# Designing a minibinder for a bacterial thioredoxin family protein

The target is a thioredoxin family protein from Alicyclobacillus herbarius, or possibly one domain of it. Its site spans a helical face and a strand near the C-terminus.

Target sequence: MIRDVDEATLNFLLGSAGEGVVLFLHTPLCGTCQLERKMVNIACEALPNKPTVYGCNLNLIPHLAQAWQVTSVPCLLFWSHGKPEDRVYAFHSVMWVVENLHRWLLGSELTFSTTEK

Starting binder, 94 residues: SEELKEKAKEFGEEVLEKAEEEGDMKEVMEEQLDELKELAEEIVEEDEDDISAYPISNENGYYITLIKEGNEVYLLLYDKKGKLYALKFKIDLD

Folding the sequences together gives this model.
């Protein structure tokens, strides 16, 4: 589920994140961000731990956007070990979002996942 | 919509019950493909949203979700070991 946060809350989360945190980076003028928000919310609901993704208005954190080299919105960014470990800009499907969230939040500790048609 | 959720729940409970008896979730899912396809067709026909989830919680350490995205339905299942199984159906409605 996406929870929108301000810069102060974001900085606290980044300073305290032990296992990592996922950010949904957006702007008010992003025409496609509503669909991608819905995709992320559905993907979070589909995961057994129902993770929280933190929504951040990039216009309010331009120094972080530049430091992280964020080039487009919407962007789904995995922050771990004090840095951006991974990011994606294309939201191909809900399943693609599920696979990325699973890999970032569950994969290394759960050892594997299997996809079958 | 509440009927679809109930049907999804009944399907998931049957799959989980069989998996506990047989111990192979992948085979149980494959045995249930016809019933899953019928449920997926109903979801695509009756659910008007472009994207929906039908999460089915259980008490035995399994987790099942059906995801509708347009004319596609995915079955996601996490077993007790955290292994993910997924099936995809594309529903062609004319």
């Amino acid at each position: 589920m996406i929870r929108d946060v301000d810069e102060a809350t974001l900085n606290f989360l980044l300073g305290s994140a032990g296992e990592g945190v996922v950010l949904f980076l957006h702007t008010p003028l992003c025409g496609t961000c509503q669909l991608e928000r819905k995709m992320v919310n559905i993907a979070c609901e589909a995961l057994p731990n129902k993770p929280t993704v933190y929504g951040c208005n990039l216009n309010l954190i331009p120094h972080l956007a530049q430091a992280w080299q964020v080039t487009s919105v919407p962007c789904l960014l995995f922050w771990s070990h004090g840095k951006p470990e991974d990011r994606v800009y294309a939201f191909h499907s809900v399943m693609w979002v599920v696979e990325n969230l699973h890999r970032w939040l569950l994969g290394s500790e759960l050892t594997f996942s299997t996809t079958e048609k | 919509s509440e009927e679809l959720k109930e049907k999804a729940k009944e399907f998931g409970e049957e799959v989980l019950e069989k998996a506990e008896e047989e111990g192979d979730m992948k085979e149980v899912m494959e045995e249930q493909l016809d019933e899953l396809k019928e449920l997926a067709e109903e979801i695509v026909e009756e659910d008007e949203d472009d994207i929906s989830a039908y999460p089915i919680s259980n008490e035995n350490g399994y987790y099942i979700t059906l995801i509708k995205e347009g004319n596609e339905v995915y079955l996601l299942l996490y077993d007790k070991k955290g292994k993910l199984y997924a099936l995809k159906f594309k529903i062609d409605l004319d």

All structures and binding effects here, however plausible, are computed rather than measured. Every replacement is in the binder, and each variant is built on and compared with the incumbent, the best design so far.

## The helical face and the terminal strand

Problem: Binder I51, on strand 1, packs against target I42 and V94. Does I51M improve predicted binding?

Solution: Yes, and it becomes the incumbent. M51 touches target L35, K38, M39 and V94, suggesting that a longer, flexible side chain covers more of this largely nonpolar patch.

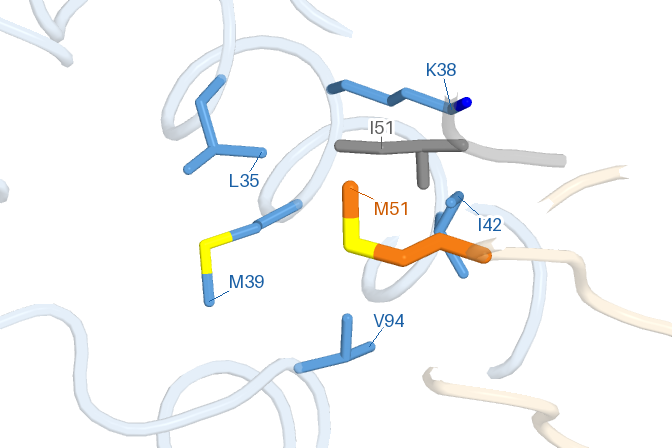
I51M beside target L35, K38, M39, I42 and V94, with the old side chain gray, the new one orange and target residues blue. Throughout, dashed lines are the polar contacts of just the one model drawn; the text goes by what most predictions agree on, which may be fewer bonds.

Problem: Binder K90, on strand 4, grazes target K117. Is K90T predicted to bind at least as well as the incumbent?

Solution: Yes, it matches it, but is not kept. T90 only brushes target T115 and K117, so neither side chain seems to contribute much.

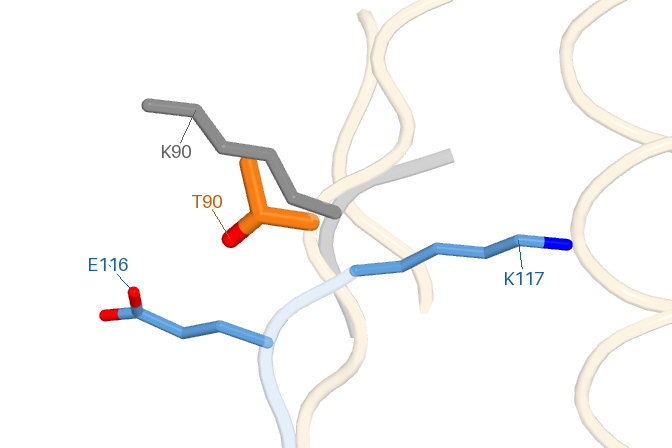
K90T near target E116 and K117.

Problem: Binder A53, T65 and K88 touch target E45, A46 and T114, respectively. Does A53V/T65S/K88R strengthen or weaken the modelled complex?

Solution: It strengthens it, and all three carry forward. V53 covers target I42, E45 and A46, while S65 hydrogen-bonds to the A46 backbone. Binder R88 and A86 gain backbone hydrogen bonds along the target strand. Fuller packing and strand pairing may both help, but no single replacement can take the credit.

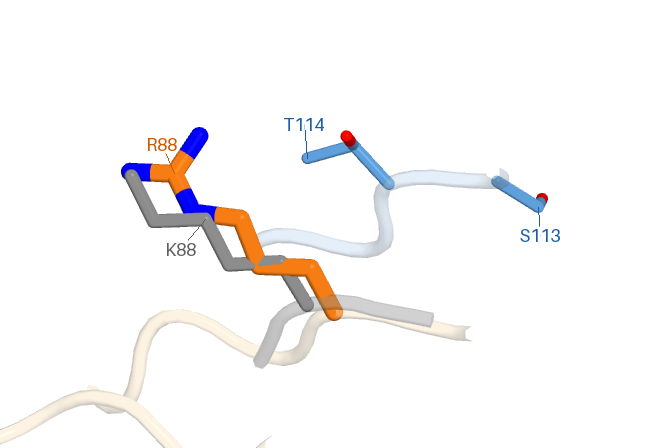
K88R beside target S113 and T114.

Problem: Binder M51 now contacts target L35, K38, M39, I42 and V94. Does M51W enhance predicted binding?

Solution: No, it reduces it sharply. W51 touches the same residues, but binder P55 and S65 lose their packing on target E45 and A46. The rigid, bulky ring probably pushes the binder out of position.

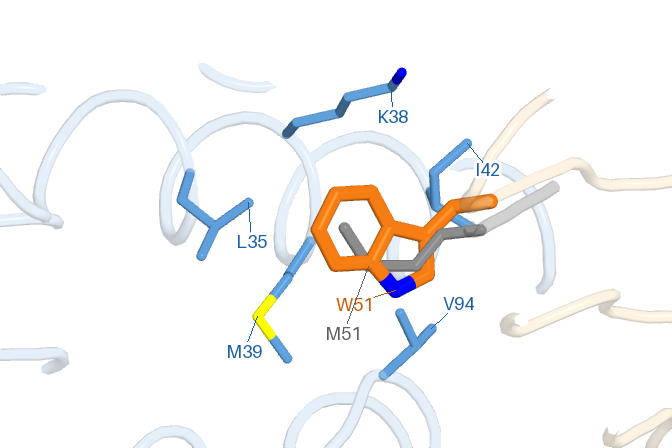
M51W among target L35, K38, M39, I42 and V94.

## Around target V94 and M95, and along the flanks

Problem: Binder L76 packs on target M95 and V98, R88 pairs with the target strand and touches T114, and D92 skims K117. After L76F/R88A/D92E, how well is the binder expected to bind?

Solution: Probably far less well than before. F76 and A88 both reach target F112, E92 has no steady contact, and binder A86 loses its backbone bond to target T111. Crowding near F112 may disturb the pairing, though the three effects cannot be separated.

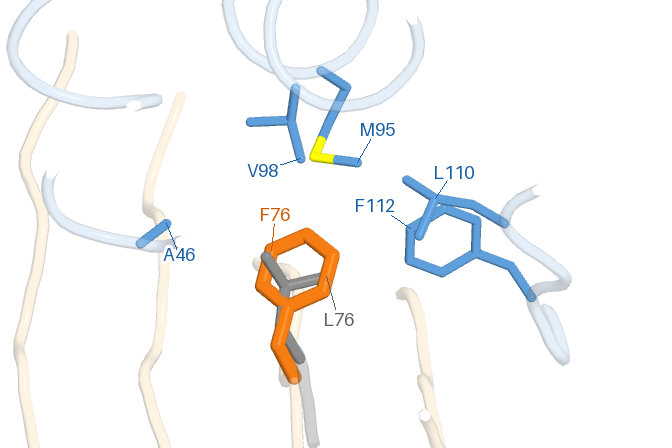
L76F with target A46, M95, V98, L110 and F112.

Problem: Binder D92, in a loop, hardly meets target K117. Determine whether D92N retains, exceeds or falls short of the incumbent's predicted binding.

Solution: It retains it, and the incumbent stands. N92 is equally marginal, so the negative charge appears dispensable.

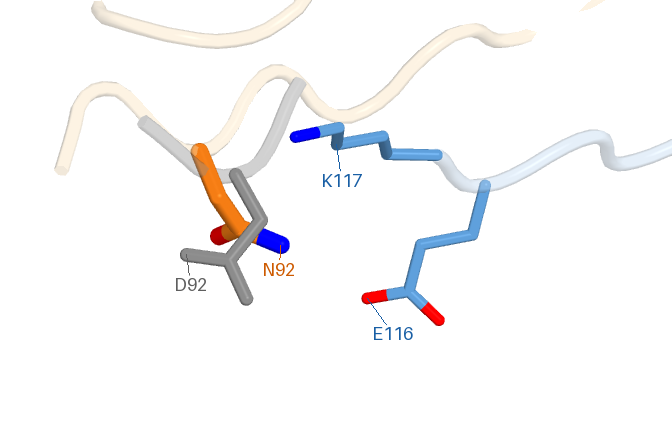
D92N near target E116 and K117.

Problem: Binder M51 fills the nonpolar patch, while E69 packs on target S93 and V94 and hydrogen-bonds to the V94 backbone. Does M51Q/E69K improve predicted binding?

Solution: No, it makes it much worse. Q51 keeps only target V94, with a new hydrogen bond to its backbone, and K69 keeps only S93. Lost nonpolar packing, the charge reversal or both could be responsible.

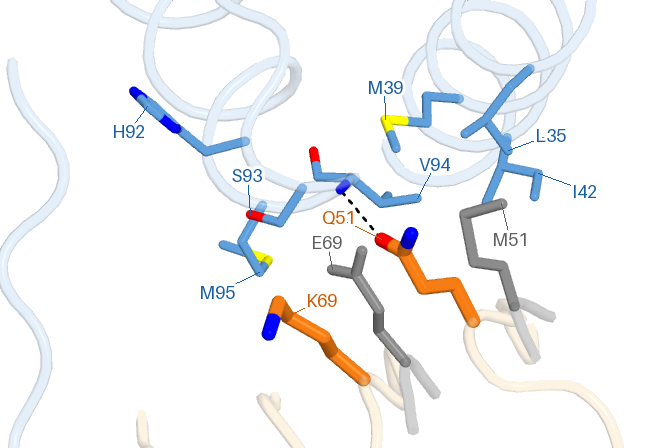
M51Q/E69K with target L35, M39, I42, H92, S93, V94 and M95.

Problem: Binder A86 forms backbone bonds with target T111 and S113 and packs on F112. Does A86F at least equal the incumbent in predicted binding?

Solution: Yes, it is about level, and is set aside. F86 packs on target M95 and S113, perhaps offsetting the loss of its own backbone bonds and that of binder R88 to target T115.

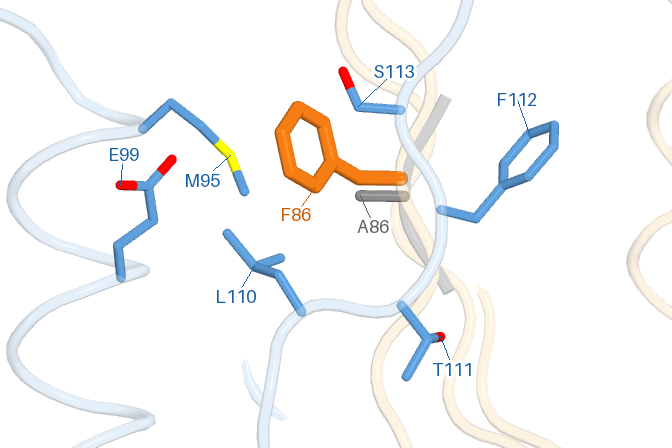
A86F with target M95, E99, L110, T111, F112 and S113.

Problem: Binder P55 rests on target E45, and E69 lies against target S93 and V94. Does P55F/E69R strengthen or weaken the modelled complex?

Solution: It weakens it greatly. No reliable binding arrangement emerges, so the new contacts are unknown. Both variants with a positive residue at 69 fare badly, which casts suspicion on that charge, but each includes another replacement.

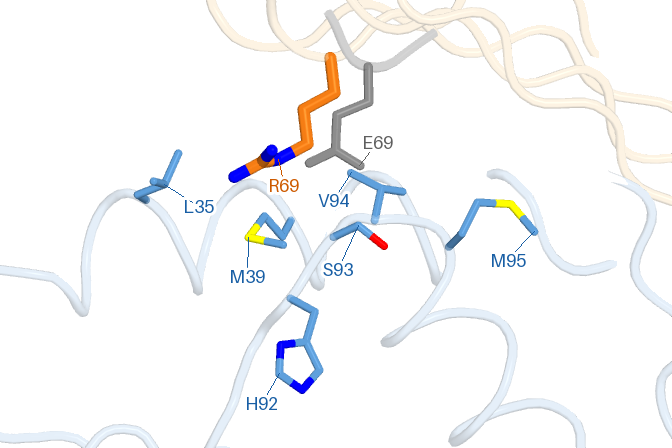
E69R with target L35, M39, H92, S93, V94 and M95.

## Binder strand 4 and helix 2

Problem: Binder L36, in helix 2, has no steady target contact, and L87 packs on target S113. Does L36Q/L87W enhance predicted binding?

Solution: Yes, and the pair enters the incumbent. Q36 stays off the target and W87 still meets S113. Binder I67 gains target I42, while binder P55 loses target E45. These small shifts do not explain the gain or show which replacement matters.

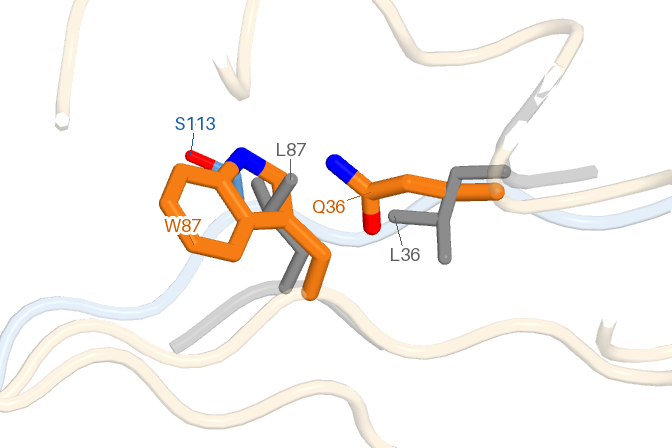
L36Q/L87W, with target S113.

Problem: Binder L84 packs on target H102 and L110 and bonds to the T111 backbone. After L84M, how well is the binder expected to bind?

Solution: Probably about as well as before, so L84 stays. M84 trades target L110 for L47 and keeps the other two contacts, suggesting that either nonpolar side chain serves.

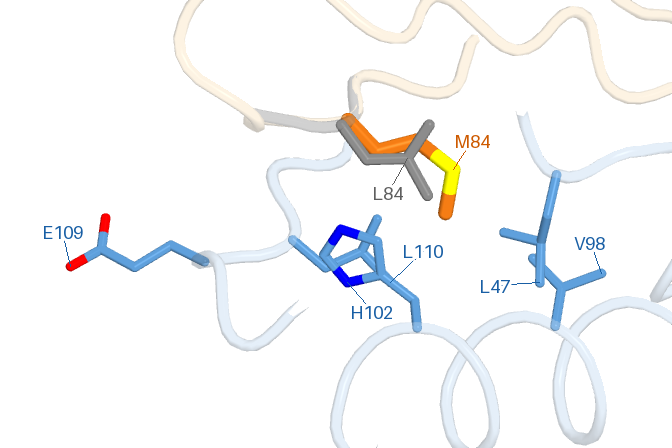
L84M with target L47, V98, H102, E109 and L110.

Problem: Binder E41 and D92 each graze target K117. Determine whether E41M/D92E retains, exceeds or falls short of the incumbent's predicted binding.

Solution: It retains it and is not adopted. Neither new residue contacts the target steadily. This tolerance suggests that L76F, R88A or both caused the earlier drop with L76F/R88A/D92E.

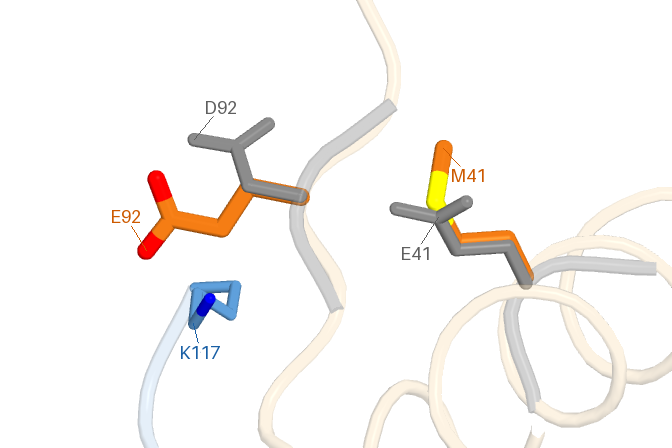
E41M/D92E, with target K117.

Problem: Binder K90 now forms a backbone hydrogen bond with target K117. Does K90T improve predicted binding in this setting?

Solution: No, it is roughly neutral, and K90 remains. T90 merely skims K117, while binder G82 gains a hydrogen bond to target S108. Pairing at the very tip of the target seems to matter little.

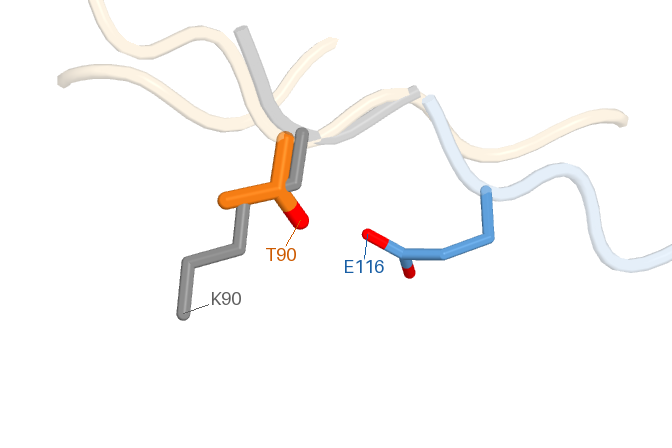
K90T near target E116.

## The rim of the helical face and the strand pairing

Problem: Binder V53 covers target I42, E45 and A46, while Y63 hydrogen-bonds to the E45 backbone and packs on A46, L47 and P48. Is V53K/Y63L predicted to bind at least as well as the incumbent?

Solution: No, it falls far short. K53 loses target I42, and L63, lacking a hydroxyl, keeps only L47 and P48. Binder M51, S65 and I67 also shed contacts. The fit against this helix probably loosens, through either replacement or both.

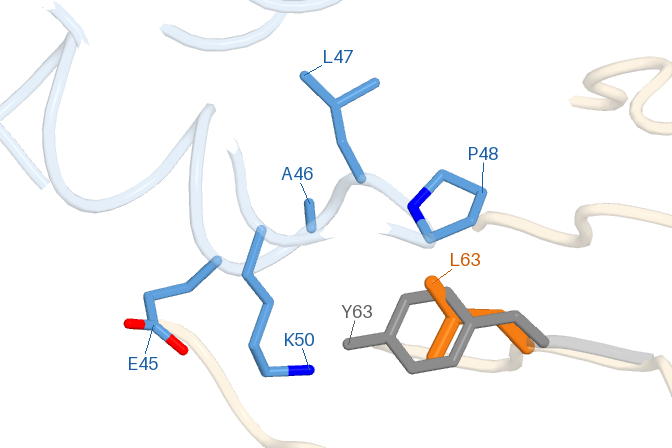
Y63L with target E45, A46, L47, P48 and K50.

Problem: Binder L33, in helix 2, lightly touches target T115. Does L33K strengthen or weaken the modelled complex?

Solution: It does neither and is dropped. K33 packs on T115, but binder K90 loses its bond to target K117. This peripheral position probably has room for a charge.

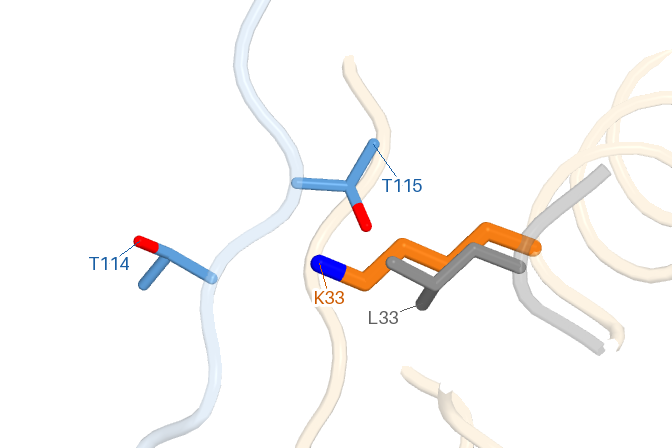
L33K near target T114 and T115.

Problem: Binder Y74, on strand 3, packs on target M95. Does Y74F enhance predicted binding?

Solution: No, it is essentially unaltered, so Y74 stays. F74 keeps the contact, suggesting that the ring does the packing without needing the hydroxyl.

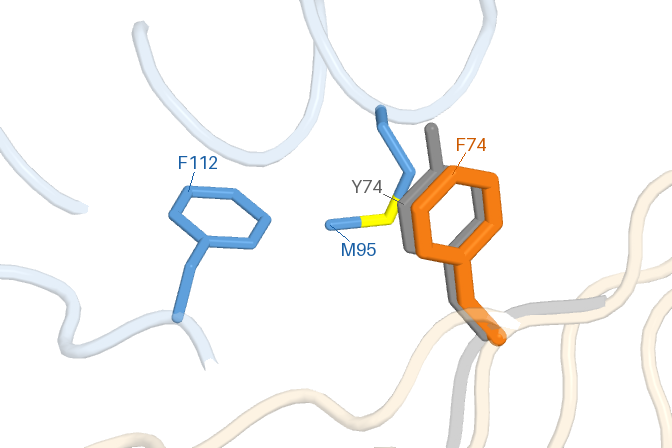
Y74F beside target M95 and F112.

Problem: Binder S65 hydrogen-bonds to the target A46 backbone, and A86 pairs with target T111 and S113 while touching F112. After S65A/A86G, how well is the binder expected to bind?

Solution: Probably about as well as before, leaving the incumbent in place. G86 loses F112 but keeps both backbone bonds. A65 only brushes A46, whose backbone now bonds to binder Y78, perhaps in compensation.

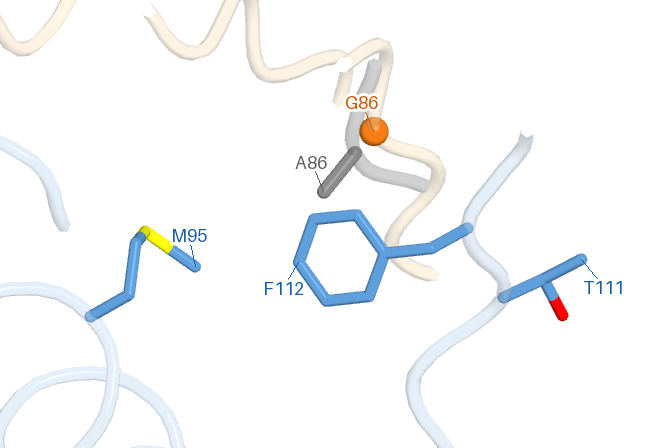
A86G with target M95, T111 and F112.

## What the target wants from a binder

The best design carries L36Q/I51M/A53V/T65S/L87W/K88R. Its interface is confidently modelled, and its predicted binding is far better than that of the starting binder.

Final sequence: SEELKEKAKEFGEEVLEKAEEEGDMKEVMEEQLDEQKELAEEIVEEDEDDMSVYPISNENGYYISLIKEGNEVYLLLYDKKGKLYAWRFKIDLD

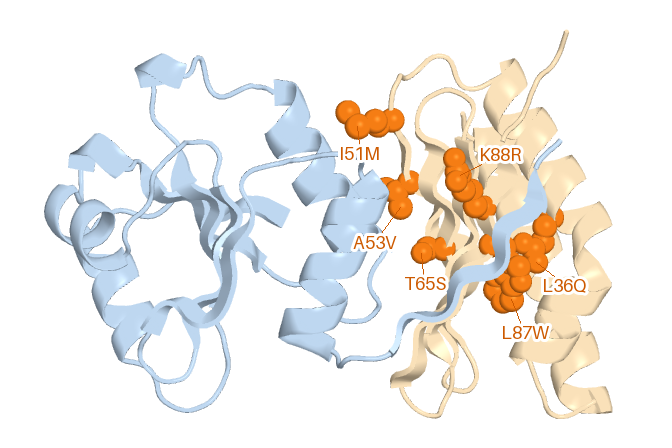
The final complex, with the target pale blue, the binder pale orange and side chains that differ from the start as orange spheres.

On the helical face, the predictions favor a flexible, nonpolar methionine at binder position 51, spanning target L35 to I42 and V94. They also favor keeping V53 against target I42 and A46, Y63 at the end of that helix, and E69 beside target V94, although these positions change only in combination. A small residue suits 65, an aromatic ring at 74 covers target M95, and binder D50 forms a salt bridge with target K38.

Along the terminal strand, the favored design pairs the backbone of binder positions 84, 86 and 88 with target T111, S113 and T115. Leucine or methionine serves at 84, and W87 and R88 are worth keeping with the replacements that accompany them. Binder positions 33, 41, 86, 90 and 92 tolerate the changes tried.

The predictions argue most clearly against tryptophan at 51. They also disfavor M51Q/E69K, P55F/E69R, V53K/Y63L and L76F/R88A/D92E, which suggests caution with polar residues in the nonpolar patch, positive charge at 69 and extra bulk at 76.